The target is VapC, a bacterial ribonuclease. The binding site considered here is a mostly helical surface, with a hydrophobic patch bordered by charged side chains and short loops.

Target sequence: MKYFLDSNIVIYFIKGKFRKIGEKLEEHEKDIVIPSVVLAELEYGARNSSDYEKTISVYKAFFDLYPTAVFDKKSSVEYGKLRKILSSNGIIIGPNDMMIAATVLANDGTLITHNVEEFSRVEGLLIEDWTTECVVK

The starting design was a 70-residue minibinder: QDDLFEKFLRFIKEIAGEFDPYMNERDRRLFRFLIRLLEAFKDNPEYREYIFARMERLLARVERRAKEQQ

Predicted structure:
């Protein structure tokens, strides 16, 4: 199983906000994947920080640990499908979040996010929240 | 506190230098990332302790690999 990180999970881990994230990253070390849209969001976030060079240096070292999943032709098919369903039901999700979800669906992965409410609106998307204590019981 | 942290960081870098021939590329990337985290968050003791523990586990797996290659 491949685990795809959203931008907020990466930020939370780097800032040390939730210890569970680090434990799960270590447990699944070989199965972590970063969507290319997340790289773009974190580049923008670093440019909004008080210290771009310090922030981007940490992000780049983190990105070097894991493969990147590009938003490709298969992802664009999944994007069209999920967007059609959402619009037919009058549901609005951020455009970057739709591209992240499409990337995960195209790769049969699980999305790691704290924004469960928003992403749970995407049919067929497997979701885990690594910021919570044990949720399965 | 800070002096002890800087001494520990220097010590870890020295030990990693001795084990560098036994690190694969994944090990080296993880080590570089953990060092940057420690430097960026040196003033957060709880997170610093987590990073130290992760560093120790990395170095332990490298040490095991070194012993297996002898």

Nothing here was measured, and every structure and binding outcome is a computed prediction.

The binder's second helix lay across target F13, I14, A61, F62 and L65, while its third helix ran past target K15, G16 and R19 toward the acidic E26 and E29. Each candidate carried one or two swaps in the binder and was compared with the reference, meaning the best design up to that point.

The first candidate was R57K, in the third helix, where the arginine rested against target E26 and formed a salt bridge with it. The calculation disfavored it. Lysine kept that bridge, but binder R54 lost its hold on target E26 and binder R61 its bridge to target E29, although binder R26 gained contacts. Charge alone was apparently not enough, perhaps because arginine's broad tip helped organize the cluster.

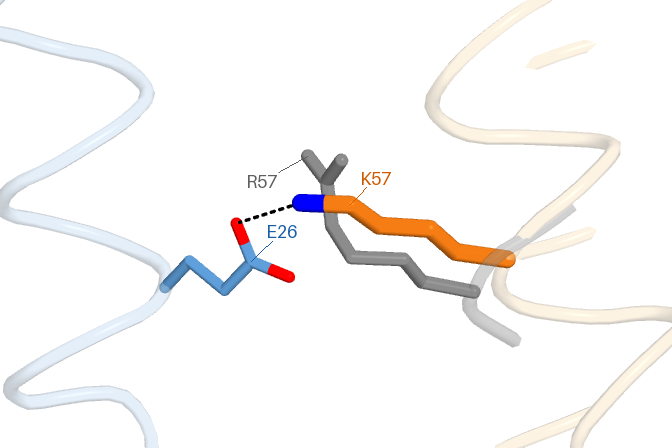
R57K beside target E26, with the old side chain in gray, the new one in orange and target residues in blue. The close-ups each come from a single predicted structure, whose polar contacts are dashed; the description keeps to bonds found in a majority of the models.

R54A replaced the other arginine that touched and paired with target E26. This was disfavored too. Alanine made no lasting contact, and binder R57 lost its close fit against the same glutamate. New contacts from binder A40 to target K54 evidently did not make up for the missing salt bridge.

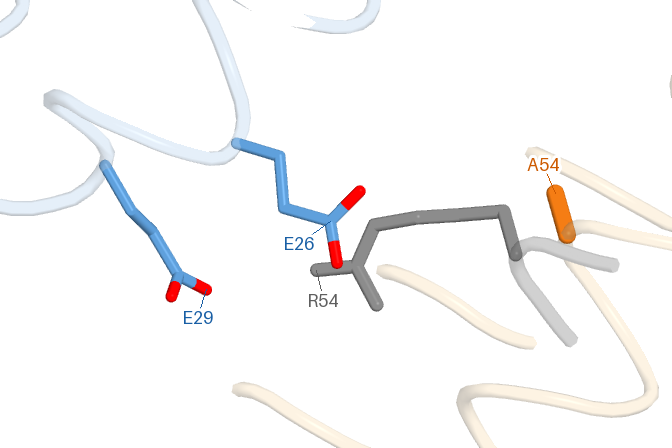
R54A with target E26 and E29.

R36M changed a second-helix arginine that hydrogen-bonded to target S57, including its backbone. The calculation was indifferent. Methionine lay along target S57, V58 and A61, so added nonpolar contact may have offset the lost hydrogen bonds. The starting design remained the reference.

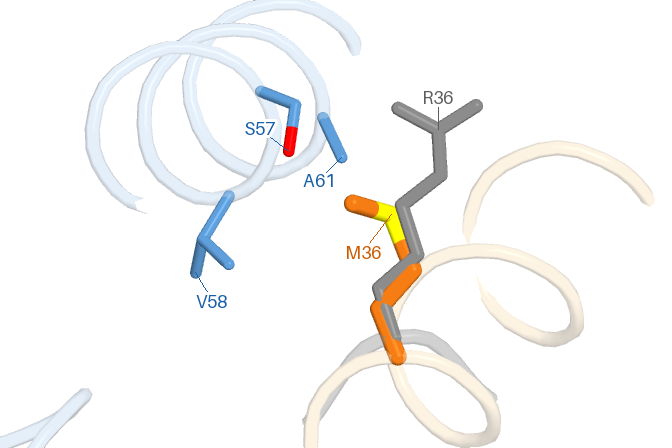
R36M with target S57, V58 and A61.

The next candidate paired F33D with Y47T. Binder F33, in the second helix, sat among target F13, A61, F62 and L65. Binder Y47, in the third, hydrogen-bonded to the backbone of target F13 and covered I14, K15 and G16. The pair was strongly disfavored, and the binder could not be placed reliably. Losing two aromatic contacts is a plausible cause, though their shares cannot be separated here.

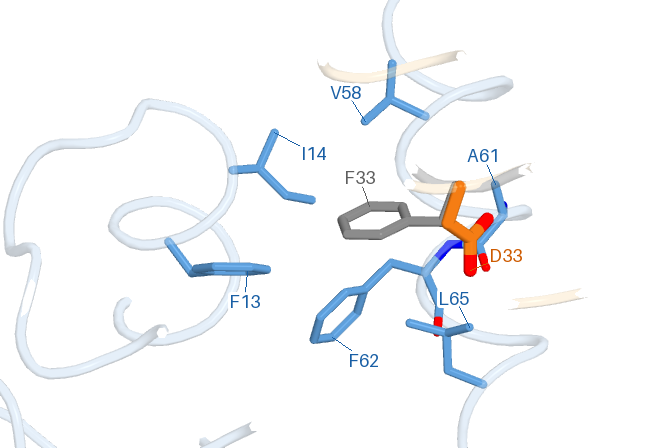
F33D laid onto the earlier design's pose, with target F13, I14, V58, A61, F62 and L65.

F33W put a larger ring where phenylalanine had met those four hydrophobic target residues. The calculation came down heavily against it and gave no dependable complex. Since tryptophan is also aromatic and largely nonpolar, the likely problem was size or shape.

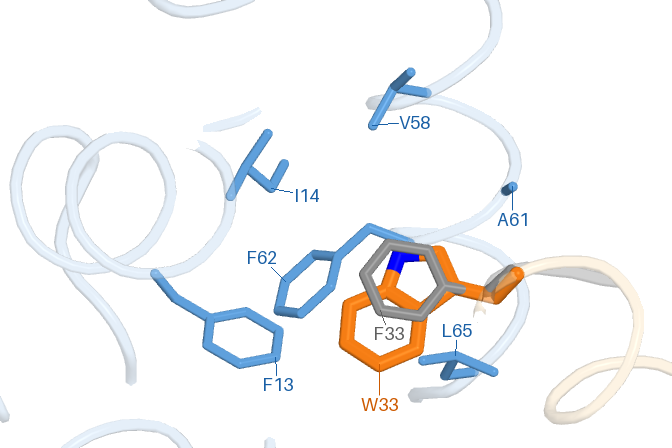
F33W laid onto the earlier design's pose, near target F13, I14, V58, A61, F62 and L65.

F33E offered the same hydrophobic patch a glutamate in place of the ring. It was strongly disfavored, again with an uncertain binding position. A carboxylate there would presumably give up its water without finding a positive partner.

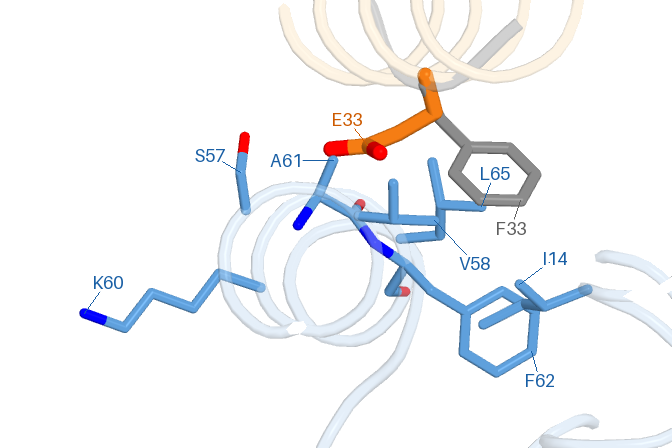
F33E laid onto the earlier design's pose, with target I14, S57, V58, K60, A61, F62 and L65.

F33I and R36L came together, replacing the ring in the patch and the arginine bonded to target S57. This candidate was also disfavored by a wide margin and yielded no trustworthy arrangement. Branched isoleucine may fit poorly where a flat ring sat. The tolerance of methionine at binder position 36 points suspicion toward F33I, but leucine was not tested alone.

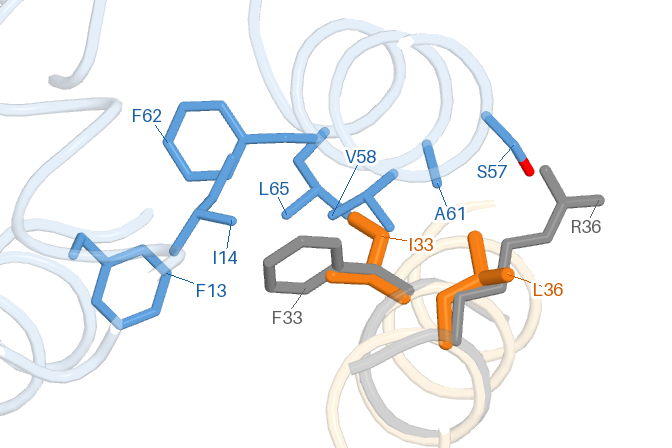
F33I and R36L laid onto the earlier design's pose, with target F13, I14, S57, V58, A61, F62 and L65.

Y47A cut back the tyrosine that covered target I14 through G16 and bonded to the backbone of F13. The calculation strongly disfavored it and could not settle on a placement. Alanine supplies neither a ring nor a side-chain hydrogen bond, so this single swap suggests that Y47 was an anchor.

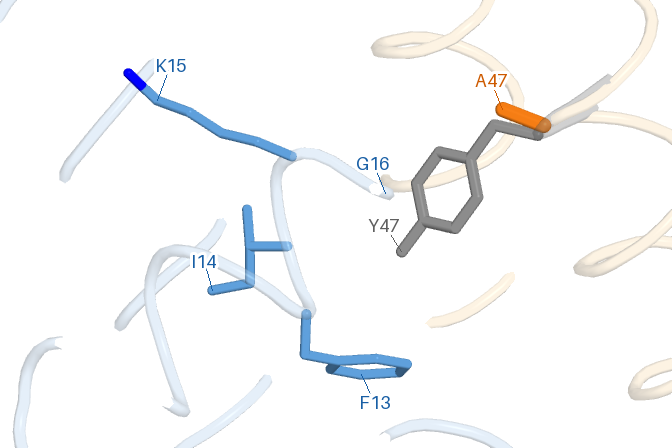
Y47A laid onto the earlier design's pose, with target F13, I14, K15 and G16.

Y47D with R57N replaced that same tyrosine and one of the arginines paired with target E26. The combination was heavily disfavored, leaving no reliable interface to inspect. Aspartate lacks the ring and asparagine lacks the charge, so either or both could have been responsible.

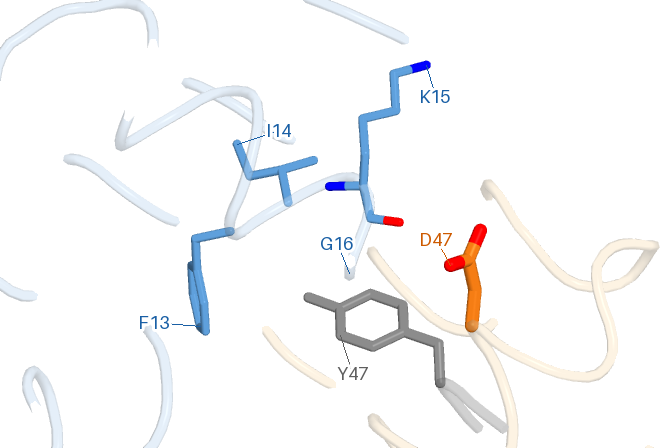
Y47D with target F13, I14, K15 and G16.

R26F changed a second-helix arginine that leaned against target E29. The calculation favored it, and it became the reference. Phenylalanine still touched target E29 and also reached L65 and Y66, while binder R54 gained a salt bridge to E29 and binder Y50 lost contact with target F13. The ring probably helped by extending the hydrophobic interface.

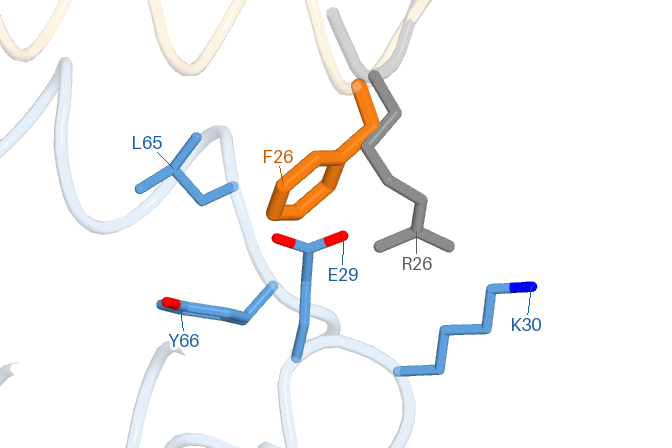
R26F with target E29, K30, L65 and Y66.

F41N, made on that new reference, replaced a second-helix phenylalanine resting on target I14 and K15. It was favored and was carried forward alongside R26F. Asparagine hydrogen-bonded to the backbone of target I14, and binder Y50 now touched target G22 and bonded to its backbone. A few contacts disappeared, including that of binder F26 with target Y66. This edge of the site seems to offer exposed backbone better served by a small polar group than by a ring.

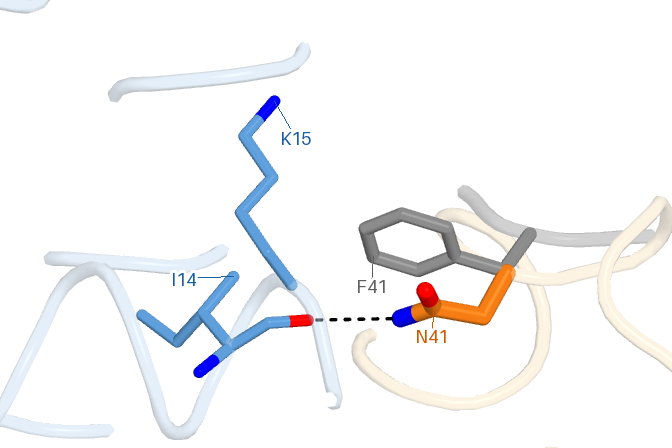
F41N with target I14 and K15.

E46D shortened a third-helix glutamate that only grazed target R19. It was neither favored nor disfavored, so the reference stood. The new residue made a hydrogen bond to target R19 through its own backbone, but such a peripheral contact may be worth little.

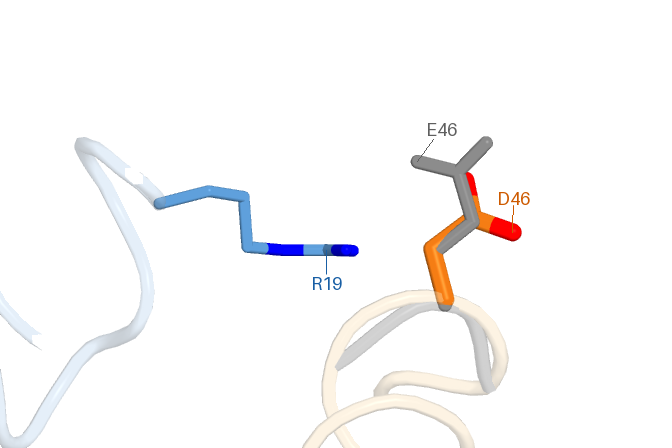
E46D beside target R19.

Y47H changed the tyrosine that, in this reference, bonded to the backbone of target F13 and lay over K15 and G16. The calculation rated it about even, and it was not kept. Histidine preserved the hydrogen bond and touched target F13 and G16. Nearby, binder N44 gained a bond to the backbone of target K15, while binder Y50 lost its bond to target G22. Set beside Y47A, this suggests that the position needs a ring able to donate a hydrogen bond.

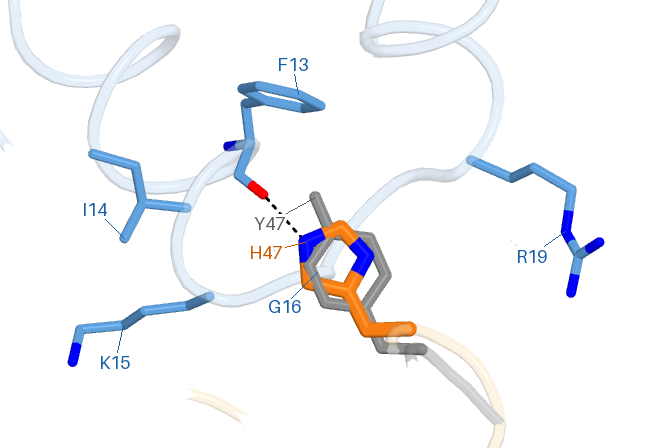
Y47H with target F13, I14, K15, G16 and R19.

R29K and L37A were combined in the second helix. The arginine touched target D64 and bonded to its backbone, and the leucine sat against target F13 and I14. This candidate was disfavored. Lysine reproduced the arginine's contacts, whereas alanine lost touch with the target, and binder F33, Y47 and Y50 picked up contacts with those two hydrophobic residues. The gap left by leucine is the likelier cause, though neither swap was isolated.

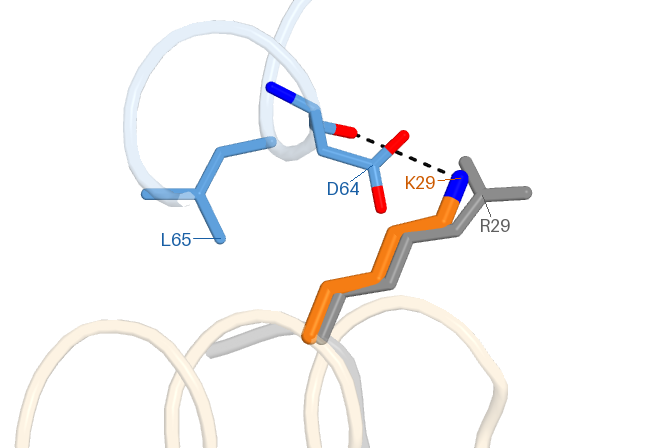
R29K with target D64 and L65.

F26Y with F33D altered two binder rings, one against target E29 and L65 and the other in the hydrophobic patch. The calculation strongly disfavored the result and left its docking unresolved. An acid at position 33 could account for that, as F33E suggested, so little can be concluded about tyrosine at 26.

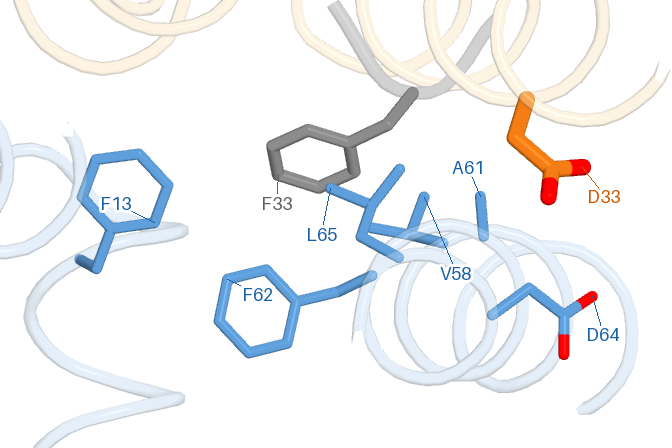
F33D with target F13, V58, A61, F62, D64 and L65.

F33Y added just a hydroxyl to the ring seated among target F13, A61, F62 and L65. It was disfavored by a large margin. Tyrosine kept all four contacts, and the only loss was the bond from binder Y50 to target G22, so the contacts hardly explain the size of the drop. Burying an unpaired hydroxyl in a tight nonpolar space is one possibility.

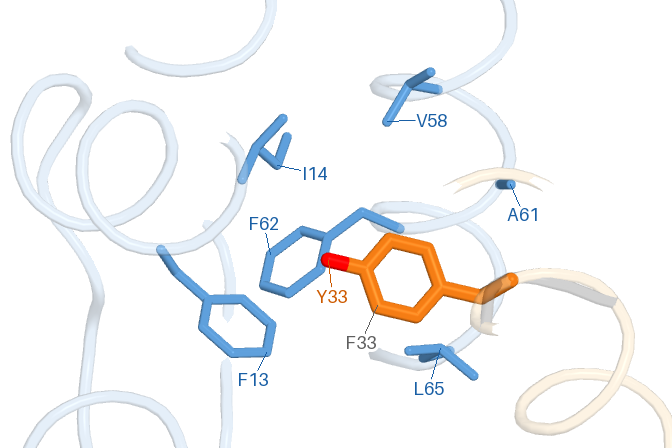
F33Y with target F13, I14, V58, A61, F62 and L65.

F33A came with A40E, removing the same ring and enlarging a second-helix alanine that just brushed target K54 and V58. The pair was disfavored, though less severely than the other candidates altered at 33. Alanine kept target A61 and L65 but lost F13 and F62, and binder R29 and R36 each lost a contact. The glutamate formed a salt bridge with target K15 and touched V58. That may have compensated, or a cavity may cost less than an ill-fitting side chain.

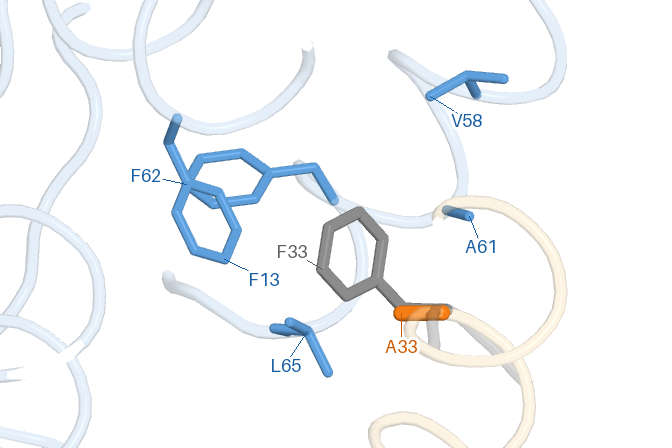
F33A with target F13, V58, A61, F62 and L65.

F19L was paired with R29K. Binder F19, in the first helix, had no persistent target contact, while binder R29 touched target D64 and bonded to its backbone. The calculation favored this candidate, making it the reference. Leucine stayed off the target and lysine made the same contacts as arginine, so the interface does not explain the gain. A change in the binder's own packing is conceivable, but neither swap can be credited alone.

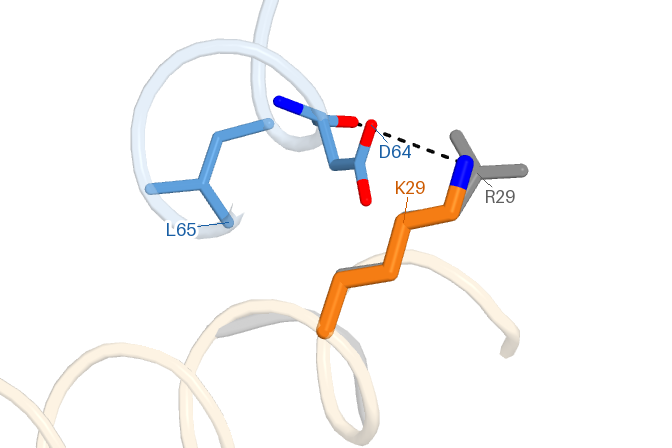
R29K beside target D64 and L65.

That candidate was the best overall. Carrying F19L, R26F, R29K and F41N, it was strongly favored over the starting design and had a confidently predicted interface.

Final sequence: QDDLFEKFLRFIKEIAGELDPYMNEFDRKLFRFLIRLLEANKDNPEYREYIFARMERLLARVERRAKEQQ

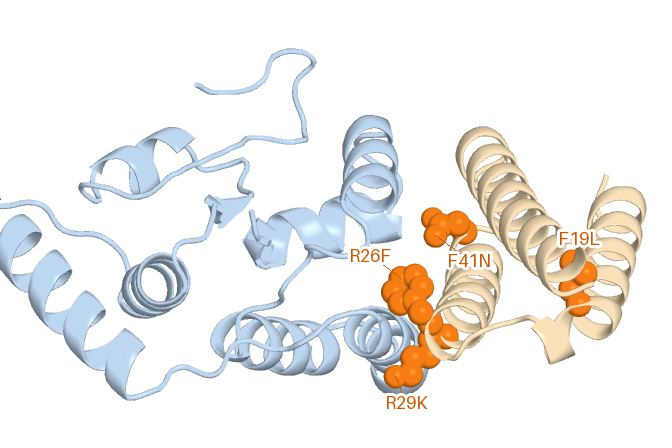
The whole final complex, with the target in pale blue, the binder in pale orange and the side chains that differ from the start as orange spheres.

For this target, the predictions favor a hydrophobic center built on phenylalanine at binder position 33, facing target F13, A61, F62 and L65. Leucines at binder 30 and 37 flank it, and phenylalanine at 26 extends it along target L65. Around that center they favor hydrogen bonds to the target's backbone: tyrosine or histidine at binder 47 for target F13, and asparagine at binder 41 for target I14. The best design also bonded binder Y50 to target G22 and binder K29 to target D64. Arginines at binder 54 and 57, joined by R61, suit the acidic target E26 and E29, while binder 36 and 46 showed some latitude.

The predictions argue against adding charge, a hydroxyl or bulk at binder 33, removing the ring at 47, or trading R54 for alanine or R57 for lysine. Shrinking F33 or L37 also looks unwise, although those swaps were only tried in pairs.